# Reading a computed antibody interface against an EthD domain protein

## The starting design and how it sat

The target was an EthD domain-containing protein from Leotiomycetes, a class of fungi, and the sequence may be one domain of it. The binder was an antibody Fv, a VH paired with a VL. Each chain was numbered sequentially from its first residue.

Target sequence: MAPPGLLWVNSKITSPQVSKDSFNKWYNQVHIPDIFASQGIESACRYKSTNPSADHPYLALYHIKDLDFLISAEFQAIPRTSTDYFPGPTHLCFDYAHFTSRIYEHIDTYEPDPVVSAAQRILISLL

Starting design, VH and VL: VH: EVQLVESGGGLMRPGGSLKLSCAASGFDFDEYVLSWVRQTPEKRLEWVAYIFWGSTLTYYADTEKGRFTISRDNAKNTLYLQLSSLKIEDTAMYYCVRSDFEQFDIHYWGQGTSVTVSS VL: DIKMTQSPSSMYASLGERVTFTCKASQDRSYGLSWFQQRPGKSPKTLIYRIYKLQDGVPSRFSGSGSGQDYSLTISSLEYEDMGVYFCLQAANPPRTFGGGTKLELK

The two are predicted to dock like this:
Amino acid sequence: MAPPGLLWVNSKITSPQVSKDSFNKWYNQVHIPDIFASQGIESACRYKSTNPSADHPYLALYHIKDLDFLISAEFQAIPRTSTDYFPGPTHLCFDYAHFTSRIYEHIDTYEPDPVVSAAQRILISLL
Amino acid sequence: EVQLVESGGGLMRPGGSLKLSCAASGFDFDEYVLSWVRQTPEKRLEWVAYIFWGSTLTYYADTEKGRFTISRDNAKNTLYLQLSSLKIEDTAMYYCVRSDFEQFDIHYWGQGTSVTVSS
Amino acid sequence: DIKMTQSPSSMYASLGERVTFTCKASQDRSYGLSWFQQRPGKSPKTLIYRIYKLQDGVPSRFSGSGSGQDYSLTISSLEYEDMGVYFCLQAANPPRTFGGGTKLELK
Repeated sequence: MAPPGLLWVNSKITSPQVSKDSFNKWYNQVHIPDIFASQGIESACRYKSTNPSADHPYLALYHIKDLDFLISAEFQAIPRTSTDYFPGPTHLCFDYAHFTSRIYEHIDTYEPDPVVSAAQRILISLL
Repeated sequence: EVQLVESGGGLMRPGGSLKLSCAASGFDFDEYVLSWVRQTPEKRLEWVAYIFWGSTLTYYADTEKGRFTISRDNAKNTLYLQLSSLKIEDTAMYYCVRSDFEQFDIHYWGQGTSVTVSS
Repeated sequence: DIKMTQSPSSMYASLGERVTFTCKASQDRSYGLSWFQQRPGKSPKTLIYRIYKLQDGVPSRFSGSGSGQDYSLTISSLEYEDMGVYFCLQAANPPRTFGGGTKLELK
């Protein structure tokens, strides 16, 4: 069993045939749900750089249950094509955007005051 | 210029051990998936192993699983393959290759280092 | 495992001729198909990746095509330096598998 970890993915659009809105719709409505369907991740977050000159302005973070998922057939089977969002002939996301990735092993999690948060929810429900 | 230079091959008997090295230059070594691909005397190409840039994730082909160990030293820009319990069918030219993470496209090949296993 | 079949094992062609290599997959592919050239005594060199994308530094006389199970590499006009063995690779599905190669020789 490999440890849990993080998949860090930067991306940029490399073709005028794919708009920012279309790329982000694909990412949010198709790609991330497909990744969740593989059942290898715990959560996903997407971010955009505040730097207008950033070379790869989009960031996705995936919390991975077991890092061996990243070398699995399940990870490799995640769809990379979409006929609705990427032009032919391949409809392949890699033909219209560039992705770079980093992998981190989980060391520790810090959650300030998780007991207070639970107590606050109970208190609110009693009011 | 991307360069991948393998070394450490030789003539071995069955059951022997050998450590291959691949010296890399011309790119940010610790940002790429690195792999070993071998070519048999019959000219068949086979993927042997690969290692992610963090050195925590490795993959081995089923035929050599448990006998070979891939590793990397990012401070020395060097990829390694430890061959153990060598068999005659491990006779091949061993290539170091650089590939991407998402699709495993091979863009650069090393020169190769020869391993011959015979009794 | 996806088997990649290249036939014939050898071809003969004349300088200036159009040459086409074929590679058949045992299952449908949608991407992750590459072509390599190995000149005599040399290591393999990438020509084409993702079915039809030309590797930097490769002459434009090389092109790739195909879909489903059937893929081709074409040399539009054969040159002397094109002699060697040509291999395909499917890398989209583990285990990643190579074709057996086709040797190109001058008539």

Every pose and every effect on binding described here was estimated from modelled structures, and none has been tested at the bench.

In the starting model, VH covered a greasy patch of the target. F52 lay against target I71 and I103, L57 against L67, L70 and I103, and W53 against S101, R102 and I103. E31 formed a salt bridge with target R102. From CDR-H3, F101 reached L7, F75 and S101, while E102 and Q103 met F94. VL held the other side. R50 and K53 both paired with the acid D95, Y52 rested on P89 and T90, Y31 touched R80 and L92, and P94 and R96 both met Q76.

That was the first working design. Each variant was compared with whichever design was the working one at the time.

## VH F52W, VH L57N and VL A92N

The first variant carried three substitutions. In VH, F52W altered the residue on I71 and I103, and L57N the one on L67, L70 and I103. In VL, A92N changed a small residue that only grazed Q76.

Basically, F52W, L57N and A92N together were predicted to push binding downward, so the working design stayed as it was. W52 kept I71 but lost I103, and N57 retained only a slight touch on L67. The modelled salt bridge between VL K53 and D95 went too. A likely reason is that polar N57 suited its greasy neighbours poorly, though three changes at once leave the blame shared.

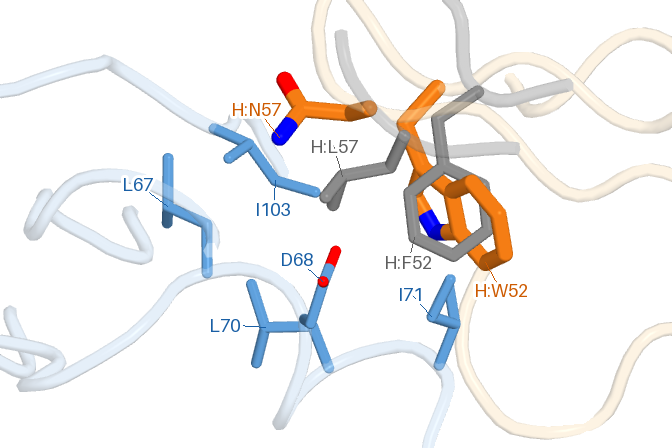
VH L57N and F52W near target L67, D68, L70, I71 and I103, with the old side chains in gray, the new ones in orange and the target's residues in blue. These views use one predicted model apiece and draw its polar contacts as dashes; the description keeps to bonds found in a majority of the models.

## VL S30H, R50I and P94V

The next three substitutions were all in VL. S30 grazed T90, R50 lay on F94 and paired with D95, and P94 sat on Q76. They became H30, I50 and V94.

The predicted affinity conferred by S30H, R50I and P94V trailed that of the working design, which was kept. H30 found no steady partner on the target, and V94 stayed on Q76. I50 gained L92 beside F94 but, having no charge, gave up the salt bridge with D95. That loss may have contributed, but this variant alone could not separate it from the other two changes.

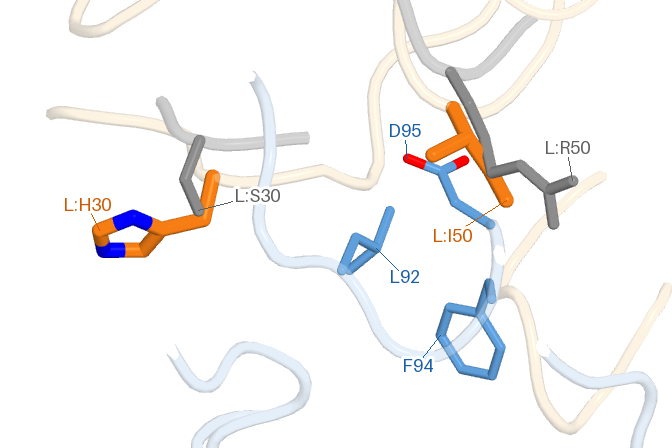
VL R50I and S30H near target L92, F94 and D95.

## VL S30H

Here S30H was made alone, again replacing a serine with only a light touch on T90.

Introduced into this binder, S30H was predicted to be a neutral change for binding, and it was not carried forward. H30 again had no steady contact. The old residue had little to lose, which probably explains the flat result. It also suggests that the previous drop came from R50I, P94V or the combination.

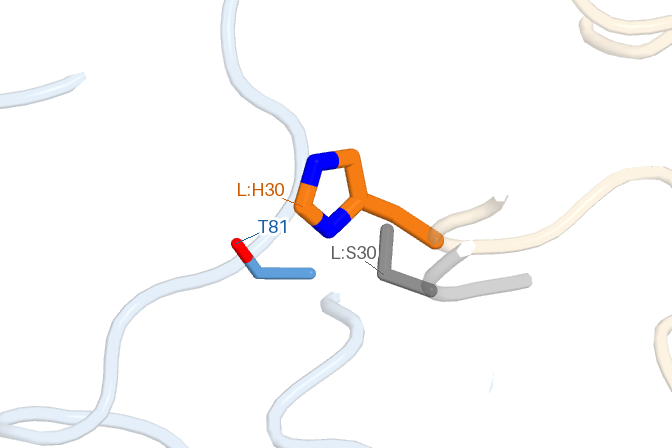
VL S30H near target T81.

## VH Q103L, VL R50V and VL Y52H

In VH, Q103L changed a residue resting on F94. In VL, R50V removed the partner of D95, and Y52H replaced the tyrosine on P89 and T90.

The variant with Q103L, R50V and Y52H was judged likely to bind the target about as well as the working design, which did not change. L103 stayed on F94, V50 lay on L92 and F94, and H52 formed a hydrogen bond with D95. Elsewhere, VH W53 lost S101 and E102 lost F94, while VH Y50 gained I71. The likeliest reading is that gains and losses offset one another, so none of the three can be called neutral by itself.

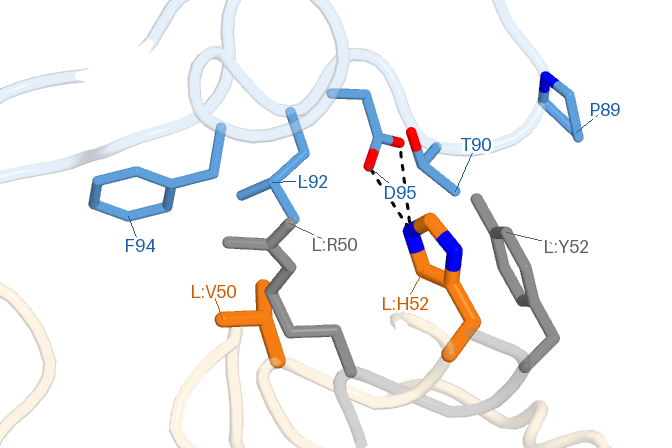
VL Y52H and R50V near target P89, T90, L92, F94 and D95.

## VH W53E, VH E102D, VL R50Y and VL Y52W

Four substitutions came together. In VH, W53E replaced the tryptophan on S101, R102 and I103, and E102D shortened an acid that touched F94 and hydrogen-bonded with S101. In VL, R50Y removed the partner of D95, and Y52W enlarged the residue on P89 and T90.

Basically, this foursome was predicted to push binding far downward, and the working design stood. The model did not settle on a trustworthy arrangement, so there were no new contacts to interpret. Swapping a large aromatic for an acid at 53 may have hurt, but nothing here isolates it.

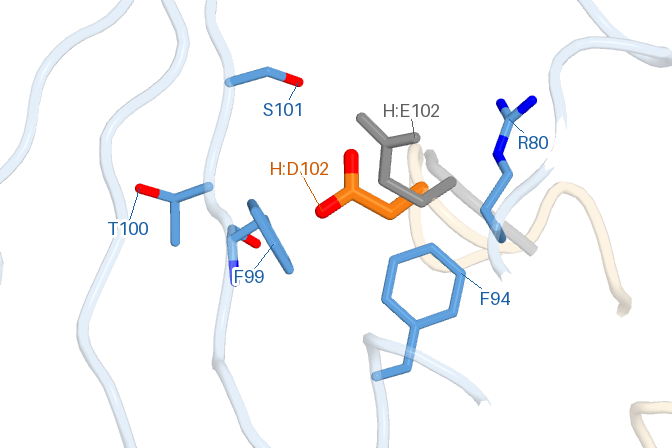
VH E102D near target R80, F94, F99, T100 and S101.

## VL Y52F

Y52F removed only the hydroxyl group from the VL tyrosine on P89 and T90.

The predicted affinity conferred by Y52F equalled that of the working design, which was retained. F52 kept the same two neighbours. The hydroxyl probably contributed little, leaving the ring to do the work.

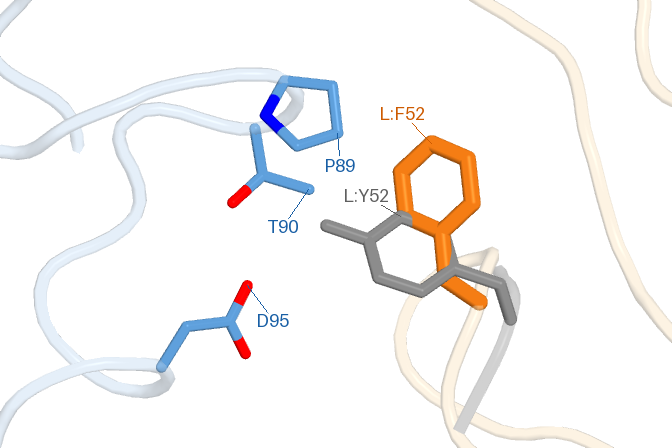
VL Y52F near target P89, T90 and D95.

## VL Y31D

Y31D exchanged the VL tyrosine beside R80 and L92 for a small acid.

Introduced into this binder, Y31D was predicted to be a neutral change for binding, so it was set aside. D31 kept just a faint touch on L92, and no salt bridge to the target's R80 appeared. The tyrosine's contacts were probably worth little.

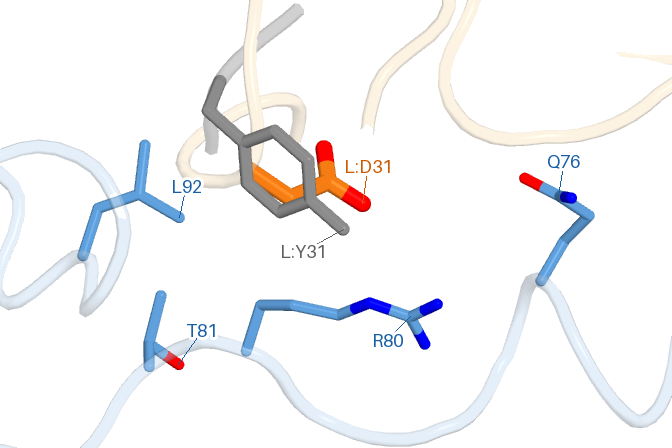
VL Y31D near target Q76, R80, T81 and L92.

## VL K53Q

K53Q replaced the VL lysine that lay against D95 and formed a salt bridge with it.

The K53Q variant was judged likely to bind the target more avidly than the working design, and it became the new one. The surprise is that Q53 made less contact, only brushing D95. The contacts do not really explain the gain. One possibility is that R50, still paired with D95, made a second positive charge there unnecessary.

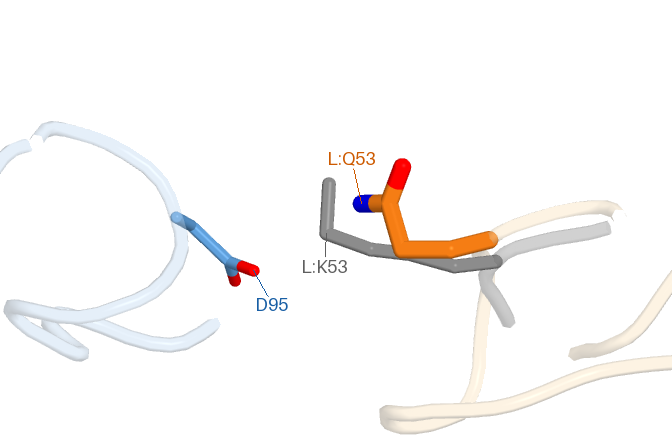
VL K53Q near target D95.

## VH T56W

With Q53 now in place, T56W put a large aromatic where a VH threonine had just reached E105.

Basically, T56W was predicted to push binding nowhere, and the K53Q design remained the working one. W56 lay on P3 and L67, so it gained visible contact without a predicted benefit. The contacts alone don't say why.

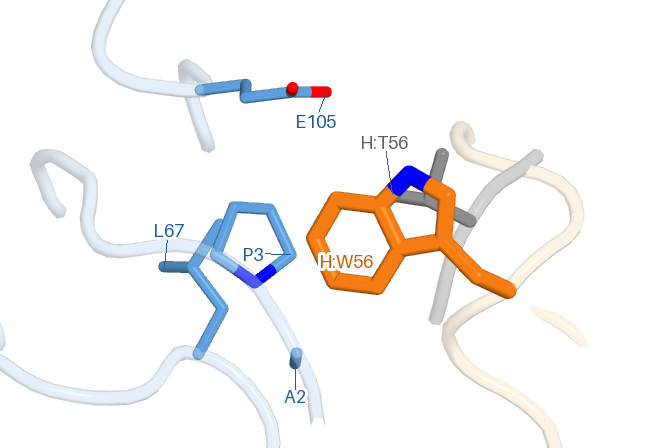
VH T56W near target A2, P3, L67 and E105.

## VH Q103R, VL Y31I and VL R96K

In VH, Q103R changed the residue on F94. In VL, Y31I replaced the tyrosine by R80 and L92, and R96K replaced an arginine hydrogen-bonded with Q76.

The predicted affinity conferred by Q103R, Y31I and R96K trailed that of the working design, so all three were dropped. R103 still met F94 but came close to the target's R80, K96 lost its steady contact, and I31 only skimmed Q76 and L92. Repulsion between the two arginines is a plausible cause, though the lost hydrogen bond may have mattered as well.

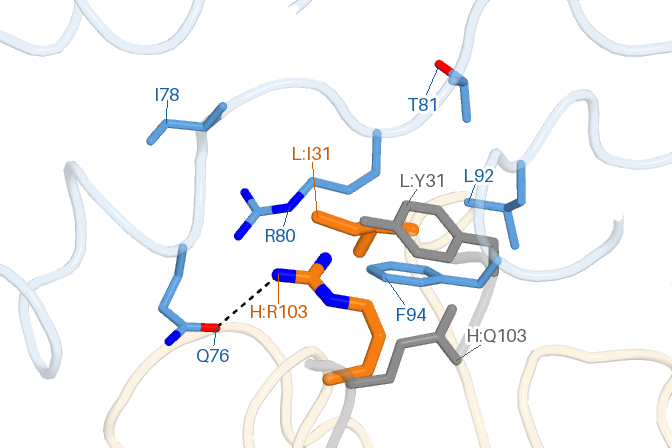
VL Y31I and VH Q103R near target Q76, I78, R80, T81, L92 and F94.

## VL P94N

P94N replaced the VL proline resting on Q76 with a small polar residue.

Introduced into this binder, P94N was predicted to be an improvement for binding, and it was carried forward. The side chain of N94 hydrogen-bonded to the backbone of I71, its own backbone bonded with Q76, and it still lay against Q76. VH Y50 also gained I71, while VL R96 lost its bond to Q76. The new polar contacts probably outweighed that loss.

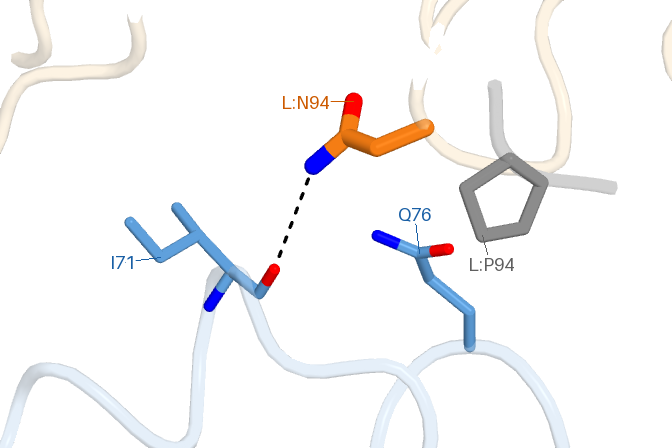
VL P94N near target I71 and Q76.

## VH W53Q, VH T56I, VH T58A and VL R96Y

This variant made three VH substitutions and one in VL. W53 lay on S101 and I103, T56 grazed E105, T58 grazed I71, and R96 in VL had no steady contact. They became Q53, I56, A58 and Y96.

The variant with W53Q, T56I, T58A and R96Y was judged likely to bind the target more avidly than the working design, and it took over that role. Q53's side chain hydrogen-bonded to the backbone of S101. I56 lightly touched P3, L67 and E105, A58 touched I71, and Y96 touched Q76, with which VL N94 made an additional hydrogen bond. The polar contacts at S101 and Q76 may have helped, but the gain belongs to the set.

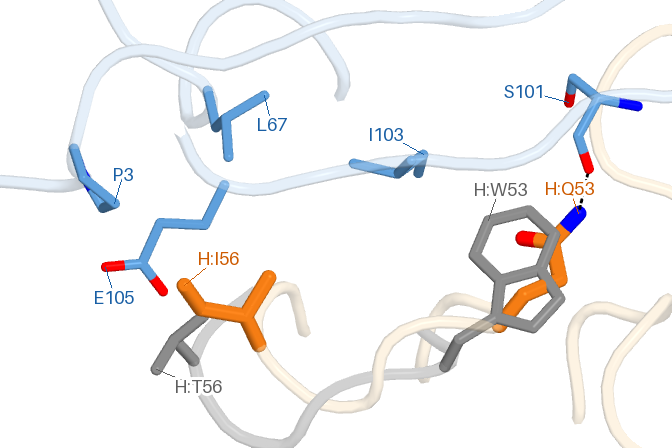
VH W53Q and T56I near target P3, L67, S101, I103 and E105.

## VH E102F, VL G32I and VL Y52I

In VH, E102F replaced an acid lying on F99 and hydrogen-bonded with S101. In VL, G32I added a side chain where there had been no steady contact, and Y52I changed the residue on P89 and T90.

Basically, E102F, G32I and Y52I together were predicted to push binding upward, and all three were kept. F102 settled among L7, V9, F75, F94, F99 and S101, I32 met F94, and I52 held P89 and T90. VL Y31 lost R80 and L92. A greasy ring among mostly greasy neighbours is the likeliest contributor, but no variant tested it alone.

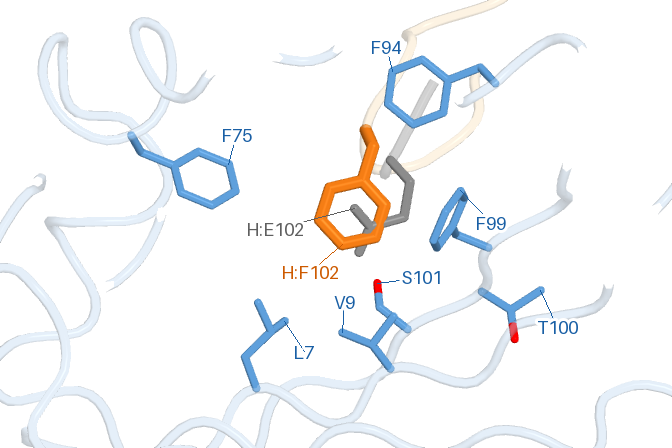
VH E102F near target L7, V9, F75, F94, F99, T100 and S101.

## VH F52L, VH L57V and VL A92D

F52L and L57V altered two greasy VH residues, one on I71 and I103, the other on L67, L70 and I71. A92D put an acid in VL where alanine grazed Q76.

The predicted affinity conferred by F52L, L57V and A92D equalled that of the working design, which was unchanged. L52 gained L70, while V57 lost it. VH D28 picked up a salt bridge with R102, but VL I32 lost F94 and I51 lost T90. Staying greasy at 52 and 57 probably helped limit the damage.

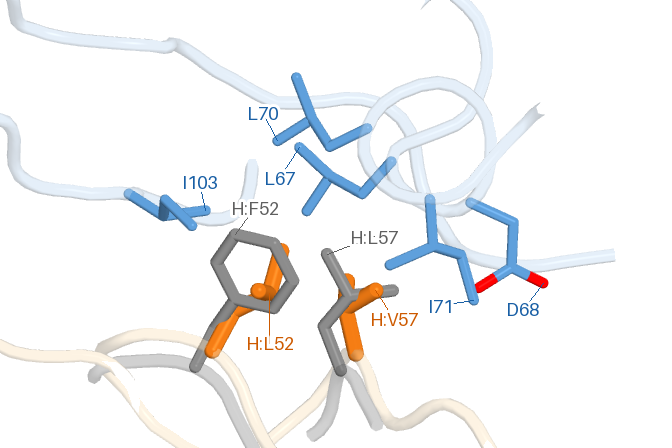
VH L57V and F52L near target L67, D68, L70, I71 and I103.

## VH Y59V, VL R50K and VL A92P

Y59V trimmed a VH tyrosine grazing I71. In VL, R50K changed the arginine that touched L92 and F94, hydrogen-bonded to the backbone of F94 and paired with D95, and A92P replaced the alanine near Q76.

Introduced together into this binder, Y59V, R50K and A92P were predicted to be a severe setback for binding, and none was kept. V59 gained I71, and P92 touched Q76 and R80 lightly. K50 retained only F94. Although lysine is also positively charged, it did not reproduce arginine's contacts, which may explain part of the fall. Its full size remains unexplained.

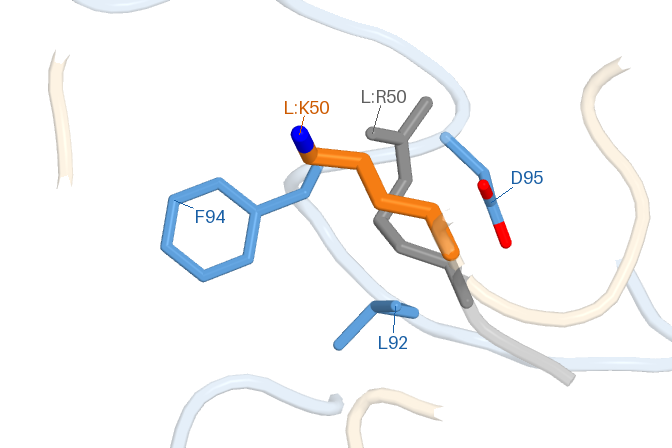
VL R50K near target L92, F94 and D95.

## VH L57V

L57V was then made alone, shortening the VH leucine on L67, L70 and I71.

The L57V variant was judged likely to bind the target about as well as the working design, so leucine stayed. V57 kept L67 and I71 but lost L70, while I56 gained E105. Valine is smaller but still greasy, which probably explains why little changed.

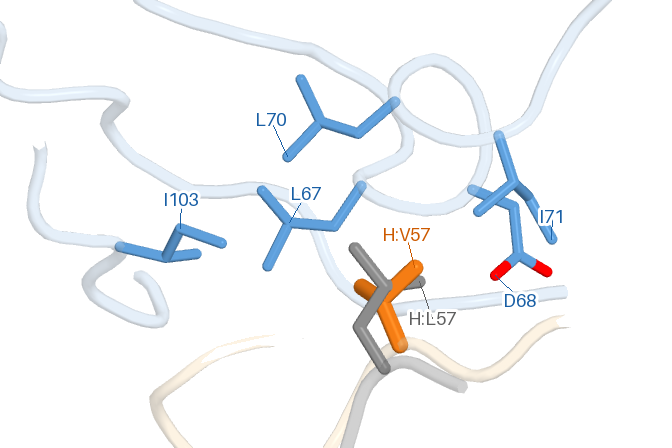
VH L57V near target L67, D68, L70, I71 and I103.

## The design that emerged

The overall best was the design carrying W53Q, T56I, T58A and E102F in VH, with G32I, Y52I, K53Q, P94N and R96Y in VL. It was predicted to bind far more strongly than the start, with a confidently modelled interface.

Final design, VH and VL: VH: EVQLVESGGGLMRPGGSLKLSCAASGFDFDEYVLSWVRQTPEKRLEWVAYIFQGSILAYYADTEKGRFTISRDNAKNTLYLQLSSLKIEDTAMYYCVRSDFFQFDIHYWGQGTSVTVSS VL: DIKMTQSPSSMYASLGERVTFTCKASQDRSYILSWFQQRPGKSPKTLIYRIIQLQDGVPSRFSGSGSGQDYSLTISSLEYEDMGVYFCLQAANNPYTFGGGTKLELK

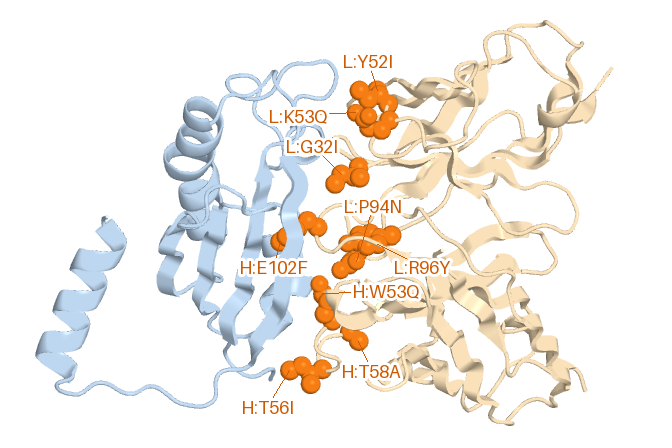
The whole final complex, with the target in pale blue, the binder in pale orange and the side chains that differ from the start as orange spheres.

## What this target wants from a binder

The predictions favored greasy VH side chains over the patch formed by L67, L70, I71 and I103. At 57, leucine and valine were interchangeable, while asparagine appeared only in a weaker combination. At 52, phenylalanine served well, and leucine was tolerated in company.

In CDR-H3, they favored phenylalanine at 102, among L7, V9, F75, F94 and F99, though its gain was shared with two VL changes. At 103, glutamine was the safe choice beside F94. Arginine, close to the target's R80, is best avoided. At VH 53, glutamine came with a gain and glutamate with a collapse, both in mixed company.

In VL, asparagine at 94 had the clearest support, a gain on its own through hydrogen bonds at I71 and Q76. Glutamine at 53 also earned its place alone, though its contacts did not show why. Arginine at 50 is worth keeping for F94 and D95. Tyrosine and lysine there came with large losses, but valine was tolerated in one combination, so the salt bridge is not proven essential. At 52, phenylalanine matched tyrosine, and isoleucine joined a winning set, so a greasy surface against P89 and T90 seems to be enough.

VL 30 and 31 offered little to build on. More contact was not reliably better either: tryptophan at VH 56 added plenty for no predicted gain. The predictions favored matching each side chain to its neighbours, greasy on greasy and polar where a hydrogen bond was available.